# A nanobody at the loops and helices of a bacterial enzyme

A tryptophan sits in a loop of bacterial 6-carboxy-5,6,7,8-tetrahydropterin synthase, offering a broad aromatic face to any protein that docks there. The rest of the site includes two helical stretches and a second loop carrying a proline and a glutamate. Our binder is a nanobody, a single antibody domain with three binding loops, CDR1 to CDR3. All structures and outcomes here are computed predictions, plausible but unverified by experiment.

The target sequence: MIIYKSFTFDSAHYLPEVQKGHKCGNMHGHTYSLKVFVSGEIDPVTCWFMDFEDLKNTINPVIARLDHQVLNEIEGLENPTTENVVIWIWNQIYSRLPELVKLELSETPGSGVIYEGR

The starting nanobody: ELQLVESGGGLVQAGGSLTVSCAASGFDITLARMGWSRQAPGKERELVAAISGFGTISYADTVKGRFTISRDNAKNTLYLQMNSLKPEDTAMYYCAAKYRDVDAEDPTPKNYWGQGTQVTVSG

Backbone model:
């Protein structure tokens, strides 16, 4: 069984620019939609499973690092394409969330990136 | 080699307190979902408390308000502080981990547990 929880965050980034000095004109903001998919199977060792509240409380601190931030100023997100953002999020949680199956990240409604690690 | 070693069990009177410890080696406990389970004679093993790699804590209803799970990341050690102990808390207490080695060719998470430490509450 796979369960998921949806999250949103509002972030900005600088667009690539040829001319220097156009700081404010380069800012571009988005409301991102993230889905985090985890295994919901019962753990045979502990008899415990991850529920929706556990998943929310696990992911919210990562969201807080992105929400209302300029992504280019975050280490590892100097080029904050949707693909690079979802990989960055994966790298923040994969080693500490054994139940993680995949992420889906959308910058604009109707399209997005699916990342399952490699 | 991954190991979990429990200690601190013993005999305690009802109403008393006891702390059990689980020393982990071979992995960083902040990269695992860690927990305590217990098995009383003639009963199935049950979850007591768990802590995720991000510090999210869960308790069984039977121990809420009496037991506290915690970890010392520098010592790579998991704790269970048990207060207001009852004879019904008598059991073998097992440390457990669900851990994924992110550098392994097979990144499937695996379950590990220790040999257990006996807690006996006399009434």
């Amino acid at each position: 069984m796979i369960i998921y929880k949806s999250f949103t965050f509002d972030s900005a980034h600088y667009l690539p620019e040829v001319q220097k000095g156009h700081k404010c004109g380069n800012m571009h903001g988005h409301t991102y939609s993230l889905k985090v998919f985890v295994s919901g199977e019962i753990d045979p060792v502990t008899c415990w499973f991850m529920d929706f509240e556990d998943l929310k409380n696990t992911i919210n601190p990562v969201i807080a690092r992105l929400d209302h931030q300029v992504l280019n100023e975050i280490e590892g997100l100097e080029n904050p394409t949707t693909e690079n953002v979802v990989i960055w999020i994966w790298n923040q949680i994969y080693s500490r969330l054994p139940e993680l199956v995949k992420l889906e990240l959308s910058e604009t409604p109707g399209s997005g990136v699916i990342y399952e690690g490699r | 080699e991954l190991q979990l070693v429990e200690s601190g069990g013993g005999l305690v009177q009802a109403g008393g307190s006891l702390t059990v410890s689980c020393a982990a080696s071979g992995f960083d406990i902040t990269l695992a979902r860690m927990g305590w389970s217990r098995q009383a004679p003639g009963k199935e093993r049950e979850l007591v408390a768990a802590i995720s790699g991000f510090g999210t804590i869960s308790y069984a209803d039977t121990v809420k308000g009496r037991f506290t799970i915690s970890r010392d990341n520098a010592k790579n050690t998991l704790y269970l502080q048990m207060n207001s102990l009852k004879p019904e808390d008598t059991a073998m207490y097992y440390c457990a981990a669900k851990y994924r080695d992110v550098d392994a060719e097979d990144p499937t998470p695996k379950n590990y547990w220790g040999q257990g430490t006996q807690v006996t509450v006399s009434g």

Residues are numbered sequentially along each chain, not by an antibody scheme. At the start, the binder's Arg33 lies against that tryptophan, target Trp48. The binder's Phe54 meets both helices, and its CDR3 gathers around target Pro98. Each mutant is made from the best design so far, the working design, and compared with it.

## The tryptophan loop and its acidic neighbours

If the budget covers only mutants that improve binding, does R33Y/N111D qualify? It doesn't; predicted binding goes down.

Besides resting on target Trp48, the binder's Arg33 hydrogen-bonds to the backbone of target Phe49 and forms a salt bridge with target Glu99. Binder Asn111 only grazes target Asp43. The mutant cannot be placed reliably on the target, and this pair alone cannot tell us which swap is responsible.

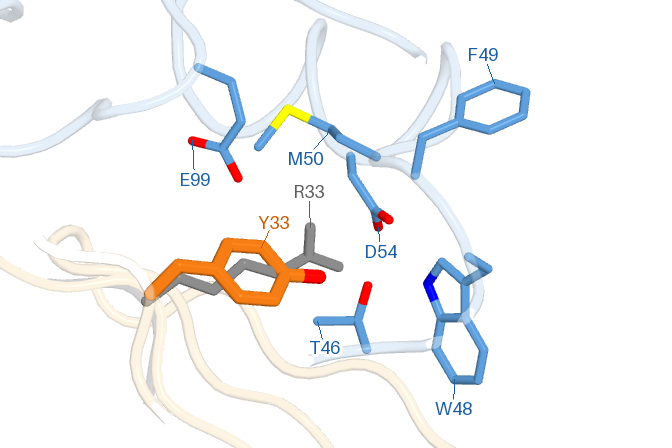
R33Y near target Trp48, Phe49 and Glu99, with the old side chain in gray, the new one in orange and target residues in blue. Only one of the repeated predictions is pictured each time, with dashes for its possible hydrogen bonds; a bond that most other predictions lack is treated as absent in the text.

Is N111D alone expected to enhance affinity or reduce it? It is expected to enhance it, and the swap joins the working design.

The contacts don't explain this, since the binder's new Asp111 puts a negative charge near the like charge of target Asp43. The result does point to R33Y as the harmful half of the previous pair.

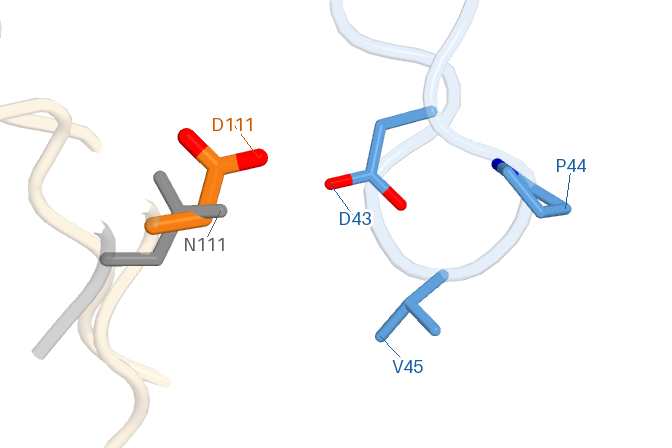
N111D beside target Asp43, Pro44 and Val45.

Is binding diminished in the R33T mutant? Yes, it is predicted to be diminished.

In the working design, binder Arg33 lies against target Trp48 and Met50 and forms salt bridges with target Asp54 and Glu99. Threonine keeps the Trp48 contact and hydrogen-bonds to Glu99, but it is short and neutral. The lost reach and charge pairing probably account for the drop.

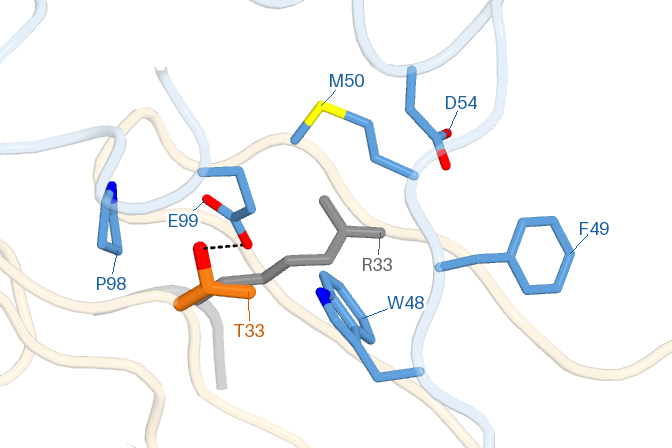
R33T among target Trp48, Met50, Asp54 and Glu99.

## Around the proline loop and the helices

Is Y99G a stronger binder than the working design? No, it is predicted to be far weaker.

Binder Tyr99 only brushes target Pro98, yet with glycine there the model finds no dependable way to dock. So light a contact hardly explains the loss. The ring may support the shape of CDR3, which a flexible glycine would loosen.

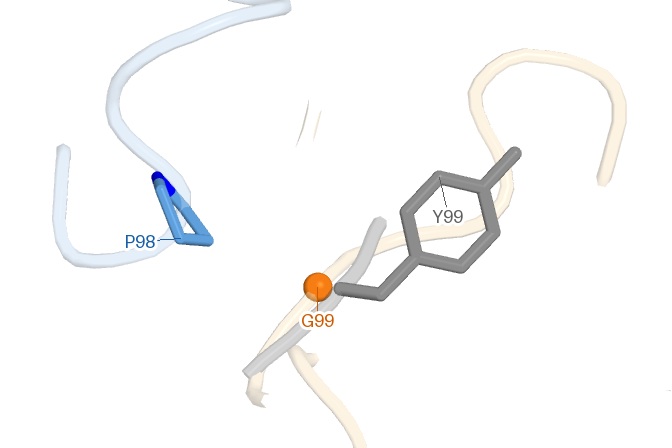
Y99G next to target Pro98.

Put plainly, does F54E help or harm? It harms predicted binding badly.

The ring of binder Phe54 nestles against target Thr58 on one helix and Ile93 and Arg96 on the other. Glutamate might seem a good partner for that arginine, but no trustworthy complex emerges. Trading a large nonpolar ring for a charge beside an isoleucine is probably too costly.

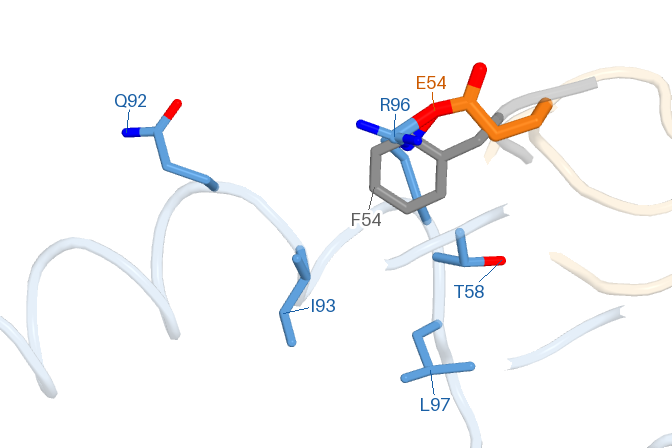
F54E with target Thr58, Ile93 and Arg96.

What affinity change should we expect from G53S? A large predicted decrease.

Binder Gly53 makes only glancing contact with target Arg96, and the serine mutant's placement is uncertain. Glycine fits tight spaces and allows backbone angles that other residues resist. Either could matter right next to the binder's Phe54.

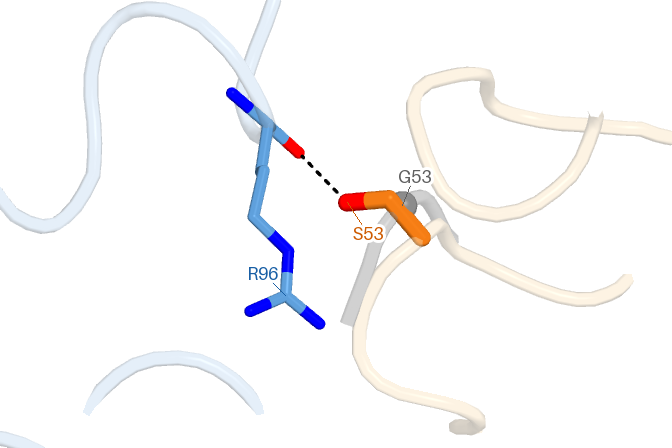
G53S beside target Arg96.

Does F54S earn a place in a budget reserved for better binders? It doesn't; computed binding falls steeply.

Serine is too small to replace the ring against target Thr58, Ile93 and Arg96, and the model settles on no convincing arrangement. Since serine is neutral, glutamate's charge is unlikely to be the whole problem at this position. Both swaps remove nonpolar bulk.

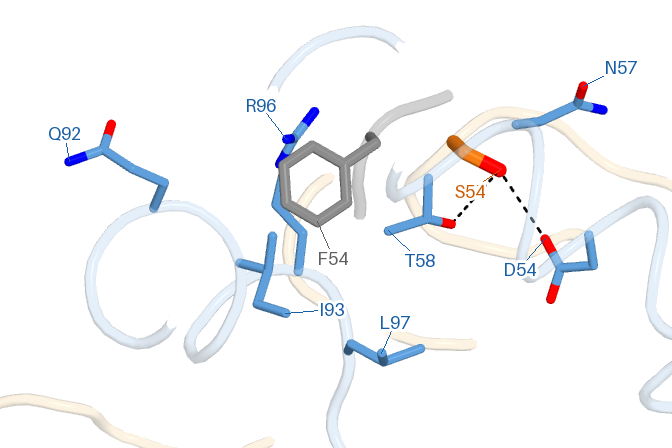
F54S amid target residues including Thr58, Ile93 and Arg96.

Should P109I enhance affinity or reduce it? It is expected to reduce it.

The binder's Pro109 rests against target Pro98. Isoleucine is also nonpolar, but the mutant's position is too uncertain to read new contacts. Proline restricts its own backbone, so it may contribute stiffness to CDR3 as well as surface.

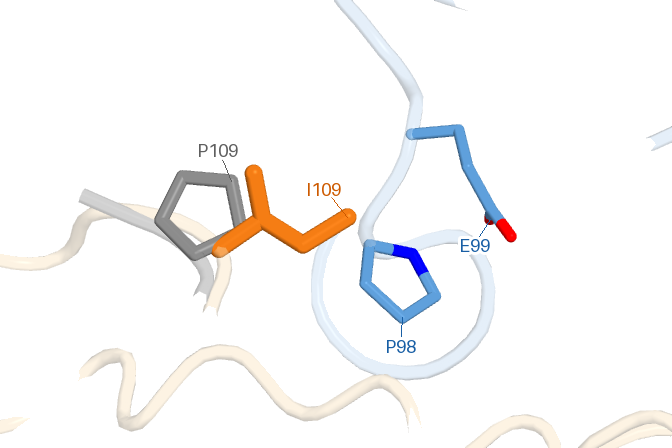
P109I near target Pro98 and Glu99.

Does R33M diminish binding? Yes, and by a wide margin in the prediction.

Methionine resembles the long stem of binder Arg33 and could in principle lie against target Trp48 and Met50. It has no charged tip for target Asp54 and Glu99, however, and the mutant has no reliable docked structure. A greasy chain alone appears insufficient here.

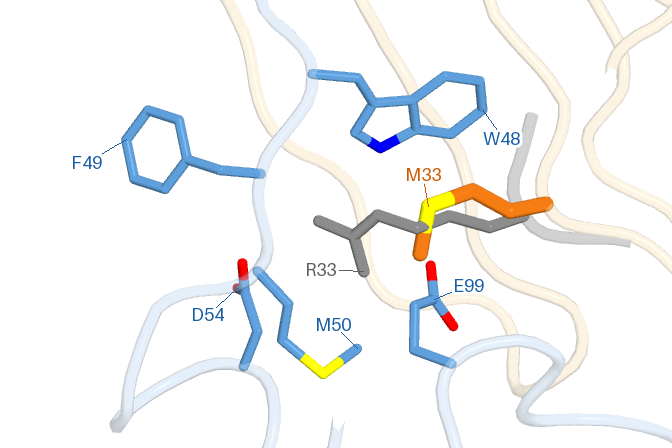
R33M with target Trp48, Met50, Asp54 and Glu99.

## CDR2 and the helical face

Does S52N/T56V bind more strongly than the working design? Yes, it is predicted to be far stronger, and both swaps are carried forward.

Binder Ser52 scarcely reaches target Thr58, whereas the longer Asn52 hydrogen-bonds to it. Binder Thr56 contacts target Asn57, while Val56, with a methyl in place of the hydroxyl, settles against target Asp54, Asn57 and Thr58.

Elsewhere, binder Arg100 gains a hydrogen bond to the backbone of target Leu97, while binder Leu31 and Arg33 lose touch with target Ser95 and Met50, respectively. A closer fit along the helix plausibly outweighs those losses, though neither swap can take the credit alone.

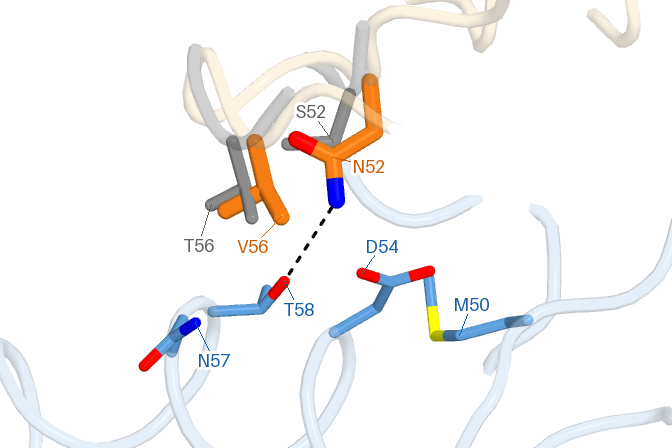
S52N/T56V alongside target Met50, Asp54, Asn57 and Thr58.

In plain terms, is F54N a help or a harm? It does great harm to modelled binding.

Binder Phe54 still sits against target Thr58, Ile93 and Arg96 in the working design, and asparagine leaves the docking unresolved. An acid, a hydroxyl and an amide all fare poorly here, which suggests that this patch needs a large hydrophobic partner.

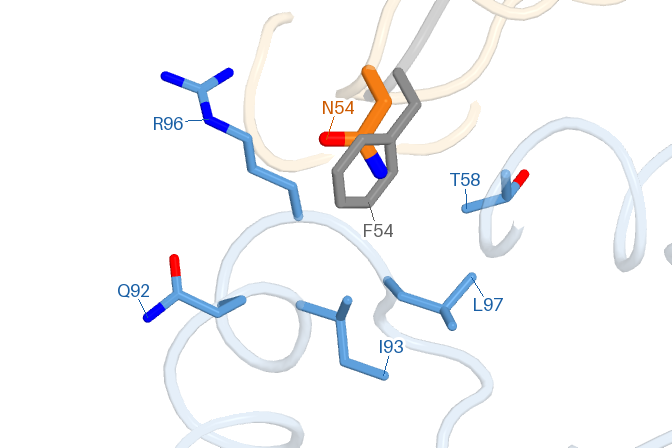
F54N near target Thr58, Ile93 and Arg96.

What is the expected affinity change for I57T/S58G? The model predicts a decrease.

Binder Ile57 has no consistent target contact, and its threonine replacement just skims target Asp54. At binder position 58, serine's light touch on target Asp54 gives way to glycine's on target Phe49. Binder Leu31 regains target Ser95, and binder Arg33 picks up a salt bridge with target Glu99. These contacts don't explain a loss, which may instead come from a less stable CDR2.

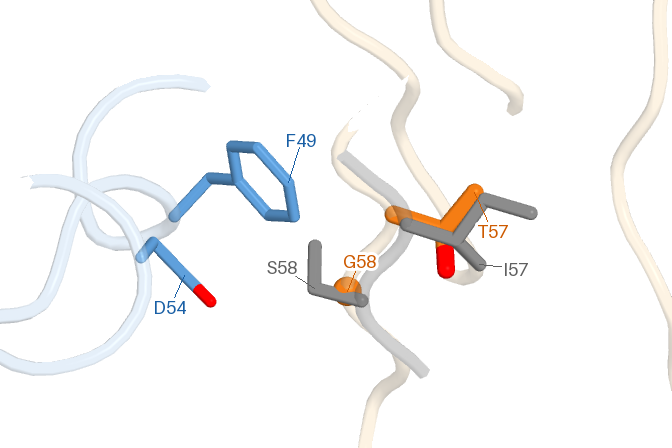
I57T/S58G with target Phe49 and Asp54.

## Between the two target loops

With money only for improvements, does R100W make the cut? It doesn't; predicted binding drops sharply.

Binder Arg100 lies along target Tyr94 and Pro98 and hydrogen-bonds to the backbone of target Leu97, Pro98 and Leu100. Arginine's tip can donate to several backbone carbonyls at once, which suits the stretch just beyond a helix. Tryptophan, rigid and with a single side-chain donor, probably cannot reproduce that network, and the mutant finds no credible fit.

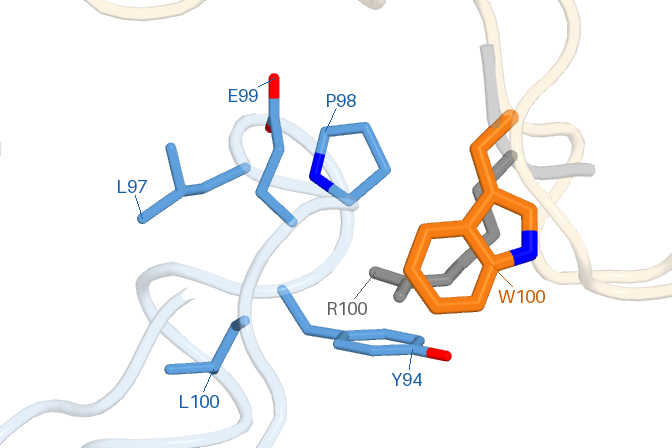
R100W beside target Tyr94, Leu97, Pro98 and Leu100.

Is G53Y likely to be affinity-enhancing or affinity-reducing? It is expected to be strongly reducing.

A tyrosine might have built on the faint contact between binder Gly53 and target Arg96, but the model cannot seat this mutant with any certainty. With small serine and large tyrosine both costly, the likely requirement is glycine itself.

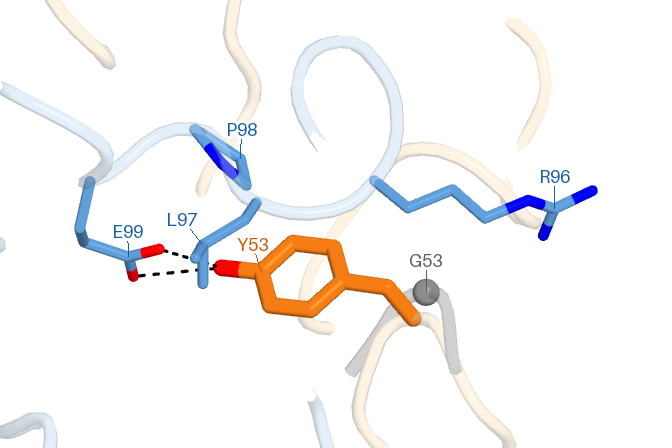
G53Y near target Arg96, Leu97, Pro98 and Glu99.

Is binding diminished when R33Y is made alone in the current working design? Yes, computed binding is diminished.

Like binder Arg33, the tyrosine meets target Trp48 and hydrogen-bonds to the backbone of target Phe49. It also leans on target Glu99, which binder Lys98 stops touching. Binder Phe54 adds contact with target Leu97, and binder Ser58 hydrogen-bonds to target Asp54.

The contacts give no clear reason for the decline. Losing a positive charge near the target's acids would fit every swap at this position, although Arg33 shows no steady salt bridge in this particular working design.

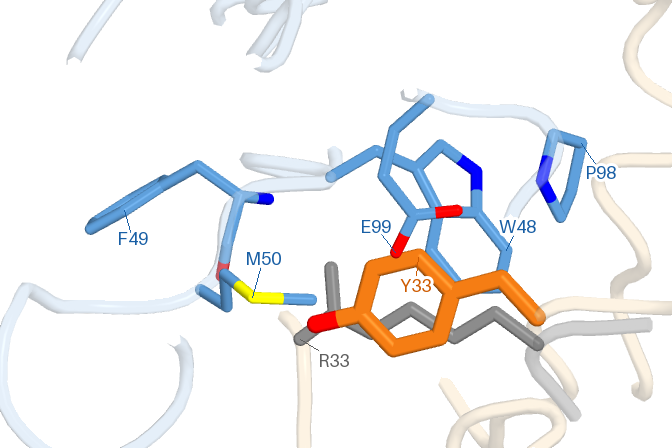
R33Y among target Trp48, Phe49 and Glu99.

Is K98L a stronger binder than the working design? Yes, it is predicted to be stronger, and the swap is kept.

Binder Lys98 lies against target Pro98 and Glu99 without forming a salt bridge. Leucine keeps both contacts and adds target Ile42, a natural partner for a branched nonpolar side chain. Binder Arg33 also gains a salt bridge with target Glu99, while binder Arg45 loses contact with target Val45. Better hydrophobic packing is a likely cause, perhaps aided by removing a positive charge that competes with Arg33.

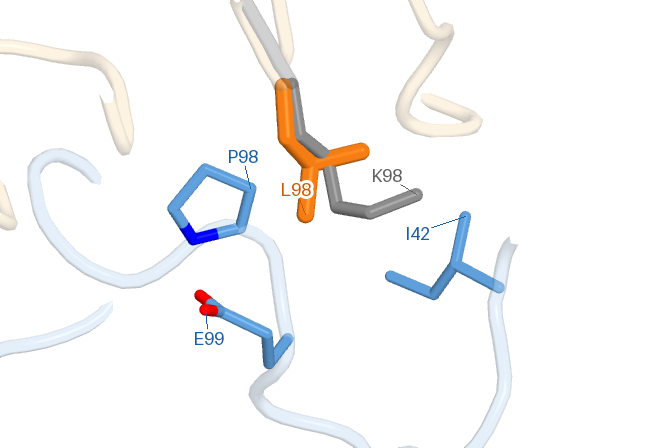
K98L with target Ile42, Pro98 and Glu99.

Simply put, does N52T/D111L help or harm? It harms predicted binding.

The binder's Thr52 only grazes target Met50 and Thr58, giving up asparagine's hydrogen bond. Binder Leu111 removes the like-charge pairing with target Asp43 and rests against target Glu41 and Trp48. Meanwhile, binder Arg33 trades its contact with target Trp48 for one with target Met50. The lost hydrogen bond or the shifted arginine could be responsible, and the two swaps cannot be separated.

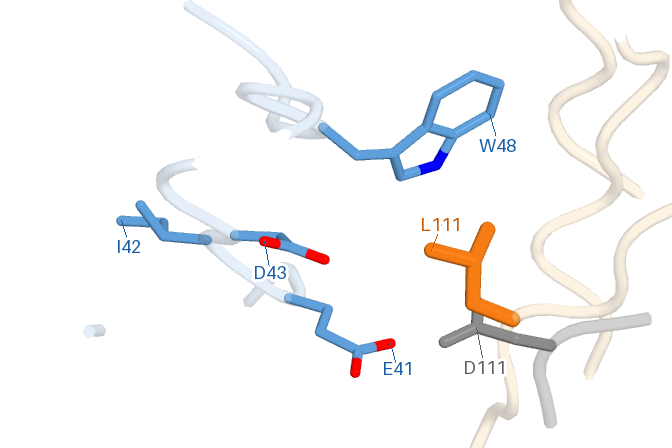
D111L near target Glu41, Ile42, Asp43 and Trp48.

## The whole interface

The best design overall carries S52N/T56V/K98L/N111D. It is predicted to bind far better than the starting nanobody, with moderate confidence in the modelled interface.

Its sequence: ELQLVESGGGLVQAGGSLTVSCAASGFDITLARMGWSRQAPGKERELVAAINGFGVISYADTVKGRFTISRDNAKNTLYLQMNSLKPEDTAMYYCAALYRDVDAEDPTPKDYWGQGTQVTVSG

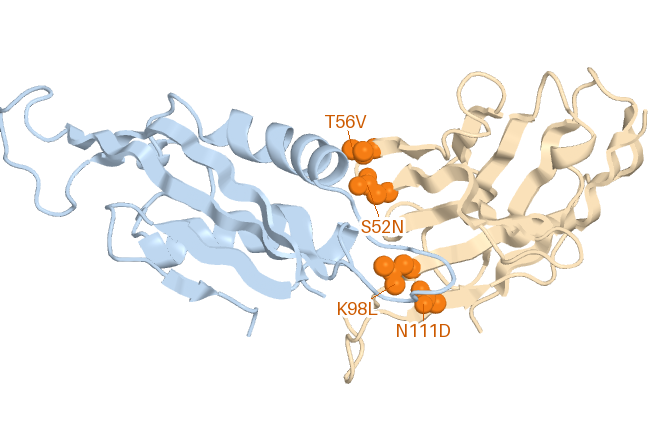
The whole final complex, with the target in pale blue, the binder in pale orange and the side chains that differ from the start as orange spheres.

The predictions favor a binder with three anchors. Arg33 supplies a long, positively charged side chain that lies on target Trp48, bonds to the backbone of target Phe49 and pairs with target Asp54 and Glu99. Phe54 sets a large nonpolar ring against target Thr58, Ile93 and Arg96. Arg100 offers hydrogen-bond donors to target Tyr94 and the backbone around target Pro98.

Around these anchors, the predictions favor the binder's Asn52 and Val56 together, a hydrogen-bonding amide and a small hydrophobe on the helix bearing target Thr58. They also favor a nonpolar Leu98 facing target Ile42, and aspartate over asparagine at binder position 111, for reasons the contacts leave open.

They argue against small or polar replacements for the binder's Phe54, neutral ones for its Arg33 and a bulky ring in place of its Arg100. They also favor keeping the binder's Gly53, Tyr99 and Pro109, which have modest contact with the target but may hold the binding loops in shape.